# A helical minibinder against a Cupriavidus HEAT repeat protein

## The starting interface

The target is a HEAT repeat domain-containing protein from Cupriavidus, possibly a single domain of it.

Target sequence: MTMKYQDIMEIPKSQVDLALGSNLPETVANACLSIAHFEKDWKWVLERLCGVANDVSQLSSLRNLAVTCIGHVVRTNPTANTDIMRHILEQFANDPKISGAASDALDDLKIFGGRIDADNG

Starting binder sequence: MEEKFFKKISEEELIEILKRKIKRAIAYLEEAEENGGNDAEFTIQLMVFIHKLYHIAFIVYEKFRDREEEEDQ

Structure prediction before any mutation:
């Protein structure tokens, strides 16, 4: 078995929903990483990451990655609404399969949250 | 005068958070080893672990930058 790692590849925004619907786990994972790191619309990103995290038919590792990426959003999108994100993450913390990633992301809110006034929409 | 990156959290609390993140990353690795899996699942588990470590490294880097800027004053 040969292990390979590469940096996060940006997926064009128009292709993200197709990638997230793929039956190839690595394709879904790369899409999660891409939108968490490169997309500026945190509401749009959060909706998609939550979609993966809530999908109980997905691999637990993909659900874990999606929640981990939610924590990254607060670092990459300083205007994200931390109250909304906290409520979501607290619900995920009740699911033992993803509770570790949710607790990590809640700690990210403590570190990065509130640096800039939240976007109220 | 440059603004610190971590201005709303104490250094003591930041260190405690870093400790928790490292413990969770270790726990994740141990769970991945115990559960095993096929090559596709292993690839995703590795991606999760690497990005947990990358995030920790980013926090550490910015912490050192904050300290360096204080020493320049």
């Amino acid at each position: 078995m040969t292990m390979k790692y590469q940096d996060i590849m940006e997926i064009p925004k128009s292709q993200v929903d197709l990638a997230l619907g793929s039956n190839l786990p690595e394709t879904v994972a790369n899409a999660c990483l891409s939108i968490a790191h490169f997309e500026k619309d945190w509401k749009w990103v959060l909706e998609r990451l939550c979609g993966v995290a809530n999908d109980v038919s997905q691999l637990s590792s993909l659900r874990n990655l999606a929640v981990t990426c939610i924590g990254h959003v607060v670092r990459t999108n300083p205007t994200a609404n931390t109250d909304i994100m906290r409520h979501i993450l607290e619900q995920f913390a009740n699911d033992p399969k993803i509770s570790g990633a949710a607790s990590d992301a809640l700690d990210d809110l403590k570190i990065f949250g509130g640096r800039i006034d939240a976007d109220n929409g | 005068m440059e603004e610190k990156f971590f201005k709303k959290i104490s250094e003591e609390e930041l260190i405690e958070i870093l400790k928790r993140k490292i413990k969770r990353a270790i726990a994740y690795l141990e769970e991945a080893e115990e559960n095993g899996g096929n090559d596709a699942e292993f690839t995703i588990q590795l991606m999760v672990f690497i990005h947990k470590l990358y995030h920790i490294a980013f926090i550490v880097y910015e912490k050192f930058r904050d300290r360096e800027e204080e020493e320049d004053q």

All structures and changes in binding are computed, and none has been checked by measurement.

The 73-residue binder meets the target with an N-terminal loop and two helices. The loop rests against target Ile111 and Phe112, while helix 1 presents Arg20, Lys21 and Arg24 to target Asp104, Asp107 and Asp108. Helix 2 runs from target Pro25 and Ser61, past Leu33, to Arg75 and Phe112. Substitutions always refer to the binder.

## Helix 1 and the middle of helix 2

Step 1 makes R20L and H51R, and predicted affinity falls sharply from the starting design. Leu20 gives up the salt bridge to target Asp107. Arg51 trades histidine's contacts with target Ile8 and Leu33 for a salt bridge to Asp7. The binder also shifts, and its Phe5 and Phe6 lose their hydrophobic partners.

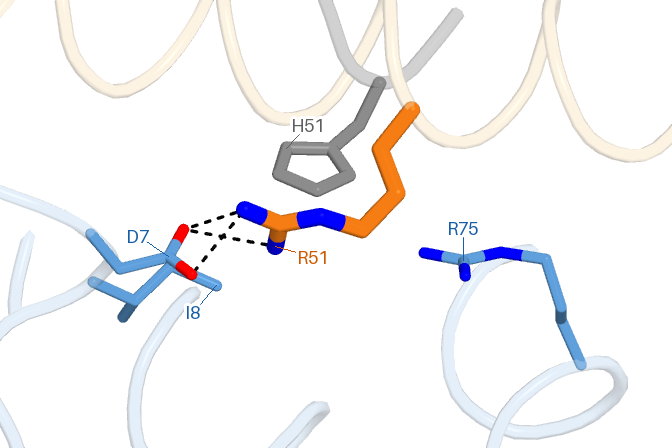
H51R with target Asp7, Ile8 and Arg75, the old binder overlaid on the new pose; close-ups show old side chains gray, new ones orange and target residues blue. Here and below, any dashes link polar atoms that lie close in one sampled model; the text follows the consensus of the predictions, so the two can differ.

Step 2, with K8D, K21R, I44A and H51S, yields a much poorer predicted binder. Arg21 preserves lysine's salt bridges, but Asp8 leaves target Gly114. Ala44 keeps only target Leu62 from isoleucine's broad footprint, and Ser51 hardly reaches the target. The smaller side chains may leave helix 2 poorly seated, and the pose again moves.

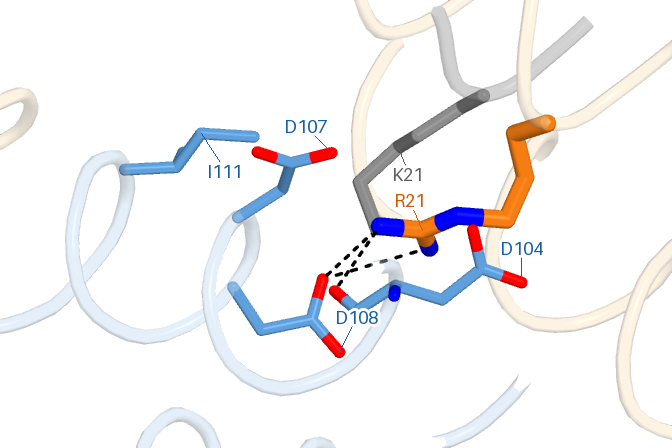
K21R with target Asp104, Asp107, Asp108 and Ile111.

In step 3, F5N and I17T lower predicted affinity. Asn5 loses the aromatic contact with target Phe112, and Thr17 retains Asp107 and Ile111 but no longer reaches Lys110. Both substitutions remove nonpolar surface near a hydrophobic part of the target, a plausible cost.

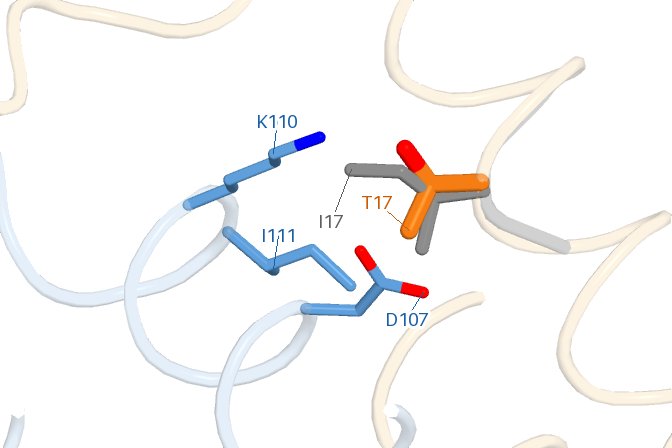
I17T with target Asp107, Lys110 and Ile111.

Step 4 combines K21L, R24V, M47R and H51D, and the design is far less likely to bind, by the model. No reliable placement emerges, so the new contacts are unknown. Chemically, helix 1 loses positive charges that paired with target aspartates, and charged groups replace side chains that lay against target Ala29, Ile8 and Leu33.

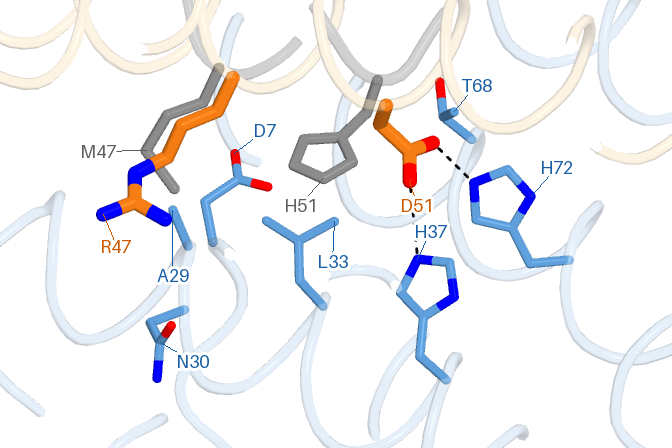
H51D and M47R with target Ala29, Asn30, Leu33, His37 and His72.

## The Phe112 patch and neighboring aspartates

Step 5 introduces I9L and F58H, a pair computed to be unfavorable. Leu9 meets target Ile111 as isoleucine did. His58 stays against target Arg75 but loses Phe112, and binder Phe5, Phe6 and Lys8 lose their contacts too. A more polar ring may support this hydrophobic cluster less well.

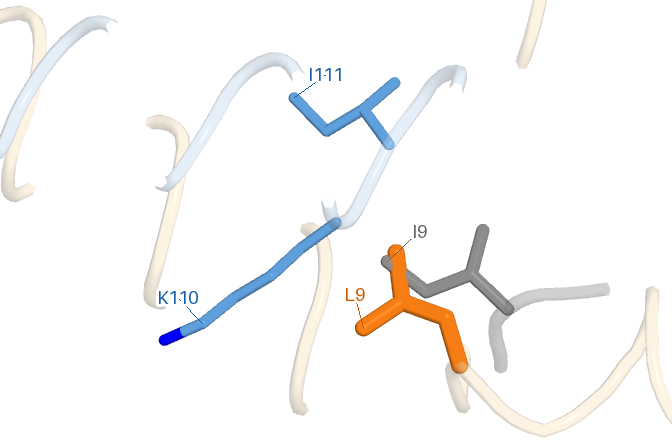
I9L with target Lys110 and Ile111.

With F5Y, K21Y, T43K and H55I in step 6, predicted affinity is much lower. Tyr5 adds a hydrogen bond to target Arg115, and Lys43 a salt bridge to Glu26. However, Tyr21 replaces the salt bridges to target Asp104 and Asp108 with uncharged contacts, and Ile55 cannot make histidine's hydrogen bonds to Arg75 and Asp108. These losses apparently outweigh the gains.

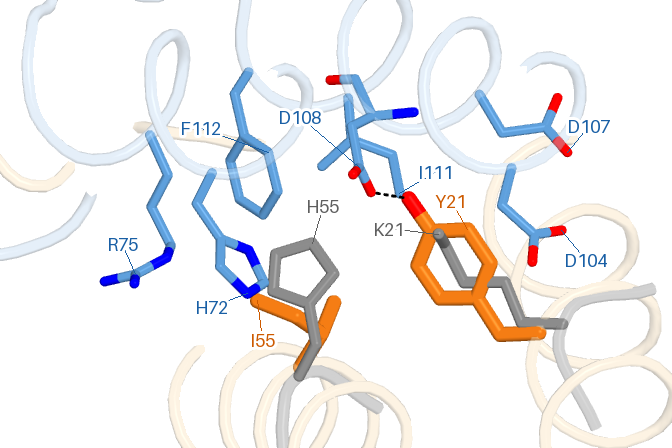
H55I and K21Y with target His72, Arg75, Asp104, Asp108 and Phe112.

Step 7, R24K with F58W, gives a poorer predicted binder. Lys24 hydrogen bonds to target Ser103 but, despite its charge, forms neither of arginine's salt bridges to Asp104 and Asp107. Trp58 keeps target Arg75 and loses Phe112, and the loop again sheds contacts.

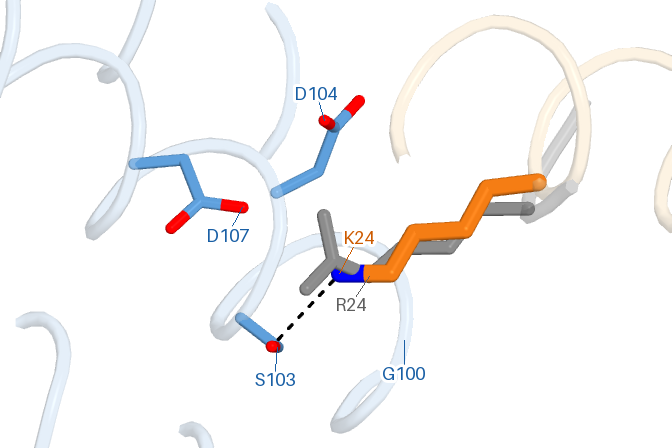
R24K with target Gly100, Ser103, Asp104 and Asp107.

## Around target His37, Ser61 and Asn64

Step 8 makes R20K, E41D, Q45S and H51E, and predicted affinity rises. Where histidine touched target Ile8 and Leu33, Glu51 keeps Leu33, hydrogen bonds to Tyr5, His37 and His72, and pairs with Arg75. A carboxylate suits this group of hydrogen-bond donors. Asp41 turns a marginal contact with target Ser61 into hydrogen bonds and also touches Leu59. Lys20 preserves the bridge to target Asp107 without arginine's close approach to the like-charged Lys110, while Ser45 remains peripheral.

Binder Tyr54 also comes to lie against target Tyr5, His37 and Arg75. No substitution can be credited alone, and all four carry forward into the new running best.

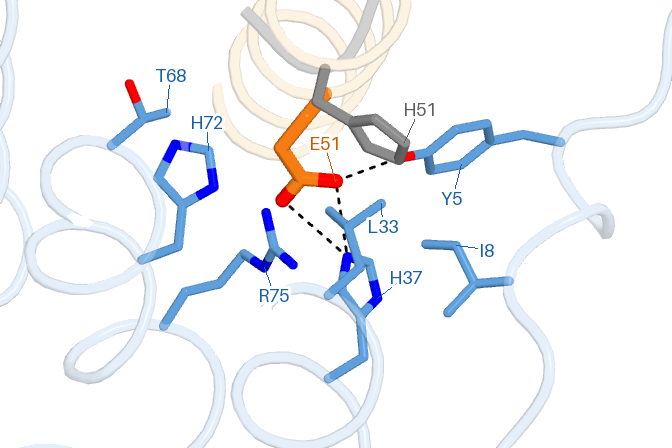
H51E with target Tyr5, Leu33, His37, His72 and Arg75.

In step 9, R24H and Y28F are computed to be unfavorable relative to that design. His24 hydrogen bonds to target Asp104 but lacks arginine's salt bridges, and binder Lys21 loses its own bridge to Asp104. Phe28 touches target Asn64 just as tyrosine did, which points toward position 24 as the likelier cause.

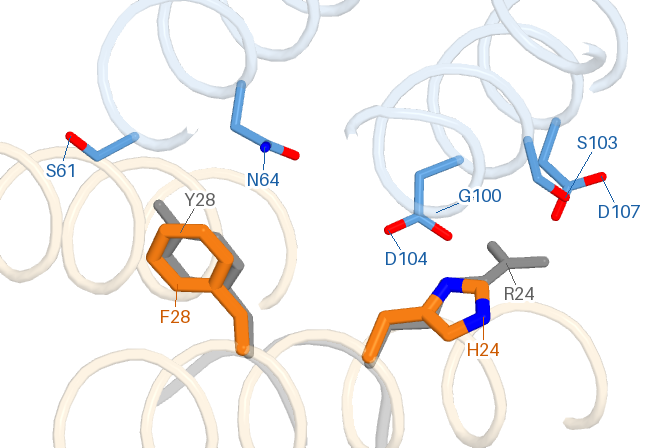
R24H and Y28F with target Asn64, Gly100, Asp104 and Asp107.

Step 10 pairs Y28F with Y54E and produces a better predicted binder, which becomes the running best with both substitutions. Phe28 again keeps target Asn64. Glu54 gives up tyrosine's contacts with target Tyr5 and His37 and takes over the Arg75 salt bridge from Glu51. An acid may complement this arginine better than an aromatic ring does, although Y54E is never tested alone.

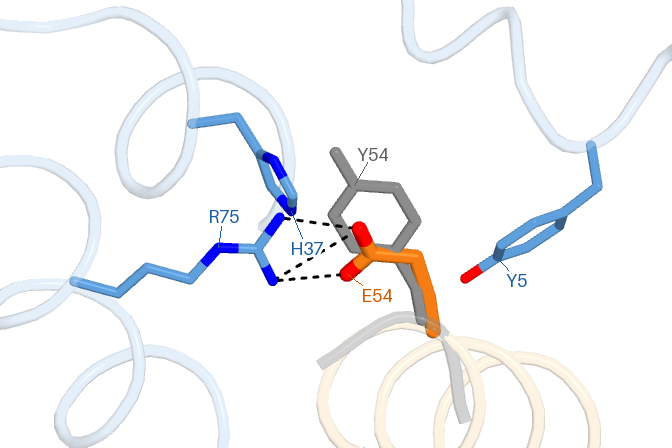
Y54E with target Tyr5, His37 and Arg75.

After D41M and E51F in step 11, predicted affinity falls steeply. Met41 keeps target Leu59 but loses the hydrogen bonds to Ser61. Phe51 spreads onto target Leu65, Thr68 and Cys69, yet cannot hydrogen bond to His37 or His72 as glutamate did. Added hydrophobic contact seems a poor exchange for these polar interactions.

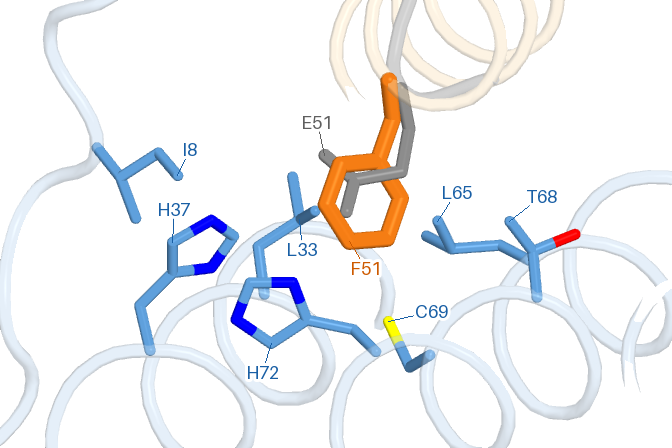
E51F with target Leu33, His37, Leu65, Thr68, Cys69 and His72.

## Along helix 2 toward target Arg75

Step 12 applies D41Q, M47Y, K52T and H55D, and the design is less likely to bind, by the model. Tyr47 extends from target Ala29 to Leu33 and Leu65, but Gln41 loses the Ser61 hydrogen bonds and Thr52 the salt bridge to Asp104. Asp55 pairs with target Arg75 while placing a negative charge beside Asp108, previously histidine's hydrogen-bond partner. That is probably repulsive.

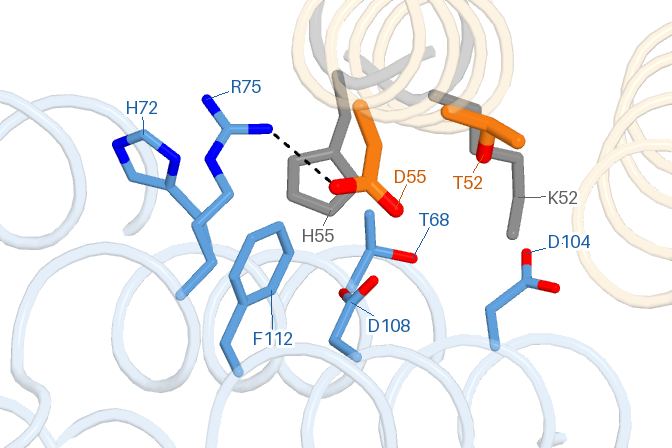
H55D and K52T with target Thr68, Arg75, Asp104 and Asp108.

Predicted affinity is lower in step 13, with I50A and F58M. Ala50 no longer reaches target Tyr5. Met58 retains target Arg75 but not Phe112, and binder Phe5 and Phe6 lose their contacts. A new salt bridge from binder Glu62 to target Arg75 evidently does not compensate.

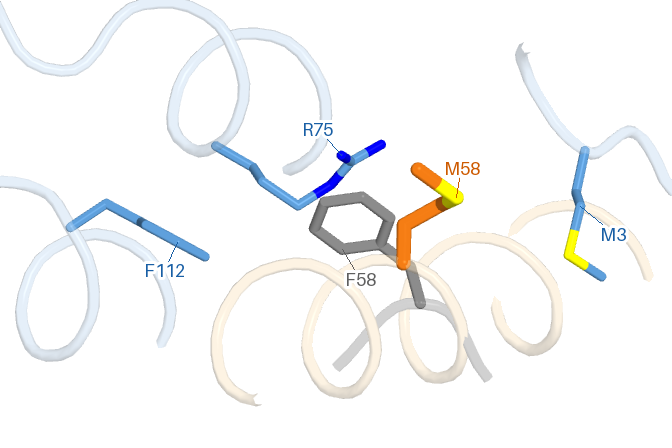
F58M with target Met3, Arg75 and Phe112.

Step 14 tests F5K and F58I, which are computed to be unfavorable. Lys5 has no lasting contact where phenylalanine met target Phe112 and Arg115. Ile58 also loses Phe112, and binder Glu54 loses its bridge to Arg75. Every replacement for Phe58 forfeits target Phe112, suggesting that the ring's shape matters, though each comes with another substitution.

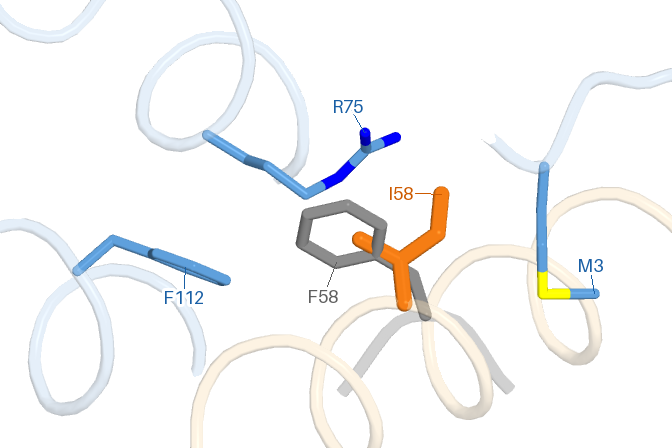
F58I with target Met3, Arg75 and Phe112.

In step 15, K21R, R24E, I50M and H55Q lower predicted affinity. Arg21, Met50 and Gln55 largely reproduce the earlier contacts, including the hydrogen bonds from position 55 to target Arg75 and Asp108. Glu24 reverses the charge facing target Asp104 and Asp107 and loses both salt bridges, making it the likeliest cause.

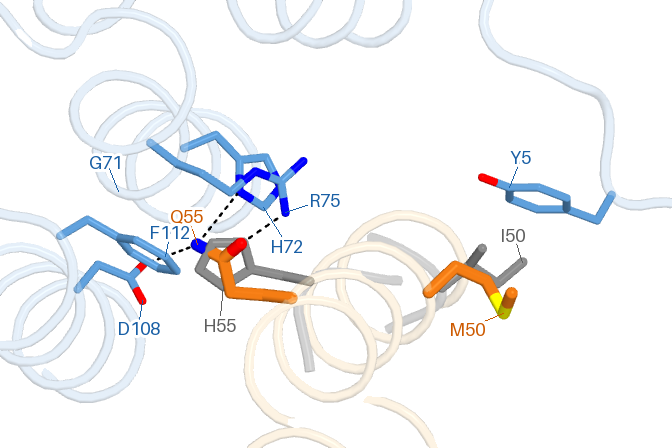
H55Q and I50M with target Tyr5, His72, Arg75, Asp108 and Phe112.

## Target Asp107 and Ile111

Step 16, K7R with K20Q, results in a poorer predicted binder. Position 7 makes no stable target contact with either side chain. Neutral Gln20 loses the salt bridge to target Asp107, and binder Lys21 loses its bridge to Asp104, consistent with this acidic surface favoring positive charge.

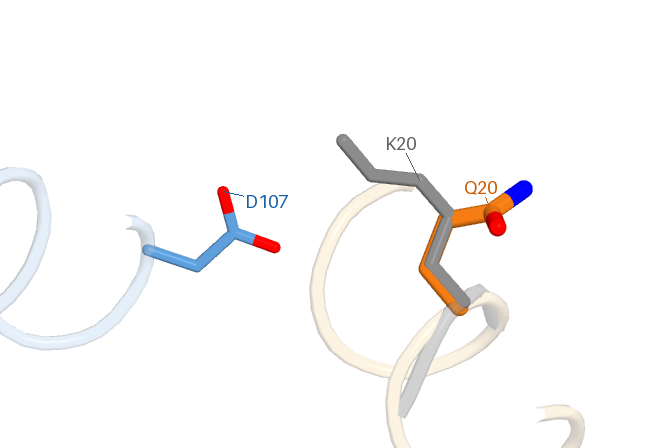
K20Q with target Asp107.

Step 17 makes F6I and I59F, and predicted affinity is far lower. Ile6 only grazes target Ile111, which phenylalanine covered, while Phe59 adds Ile111 to its Phe112 contact. Binder Leu14 loses target Ile111, Ile17 loses Lys110, and His55 loses its hydrogen bond to Arg75. The larger ring may crowd the cluster, though the contacts do not fully explain so large a drop.

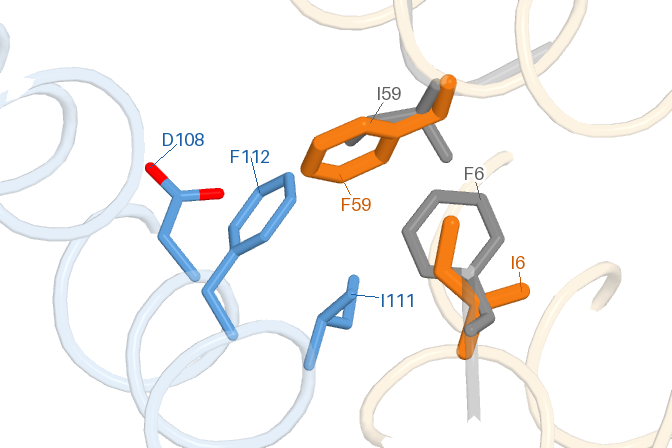
I59F and F6I with target Asp108, Ile111 and Phe112.

## The final interface

The best design overall comes from step 10 and carries R20K, Y28F, E41D, Q45S, H51E and Y54E. Its predicted affinity is higher than that of the starting design, and its interface is modelled with confidence.

Final binder sequence: MEEKFFKKISEEELIEILKKKIKRAIAFLEEAEENGGNDADFTISLMVFIEKLEHIAFIVYEKFRDREEEEDQ

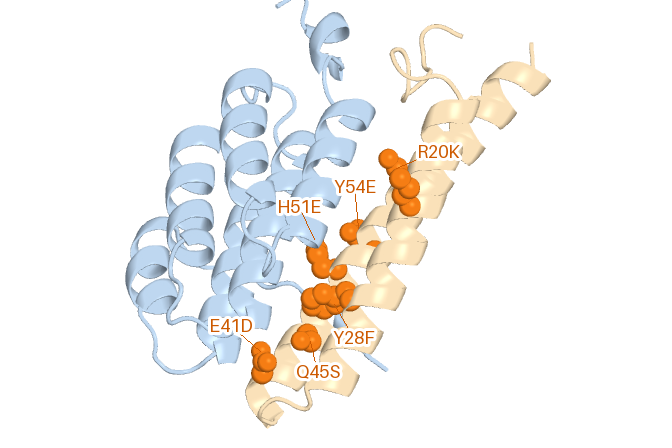
The final complex, with the target pale blue, the binder pale orange and side chains that differ from the start as orange spheres.

The predictions favor positive charge facing target Asp104, Asp107 and Asp108, supplied by binder Lys20, Lys21, Arg24 and Lys52. At position 24, arginine makes salt bridges that lysine, histidine and glutamate do not. Along helix 2, they favor Asp41 at target Ser61, Glu51 between target His37 and His72, and Glu54 at target Arg75. Position 55 appears to need a side chain that hydrogen bonds to both target Arg75 and Asp108, as histidine does.

Target Ile111 and Phe112 are best matched by the original hydrophobic set of binder Phe5, Phe6, Ile9, Leu14, Ile17, Phe58 and Ile59, while Ile44 and Ile50 provide nonpolar contact earlier along helix 2. Because substitutions are tested in groups, individual preferences remain inferences. On that basis, the predictions argue against reshaping the hydrophobic cluster, shrinking Ile44 or Ile50, removing positive charge from helix 1, placing an acid beside the target's aspartates, or trading the hydrogen bonds at positions 41 and 51 for nonpolar bulk.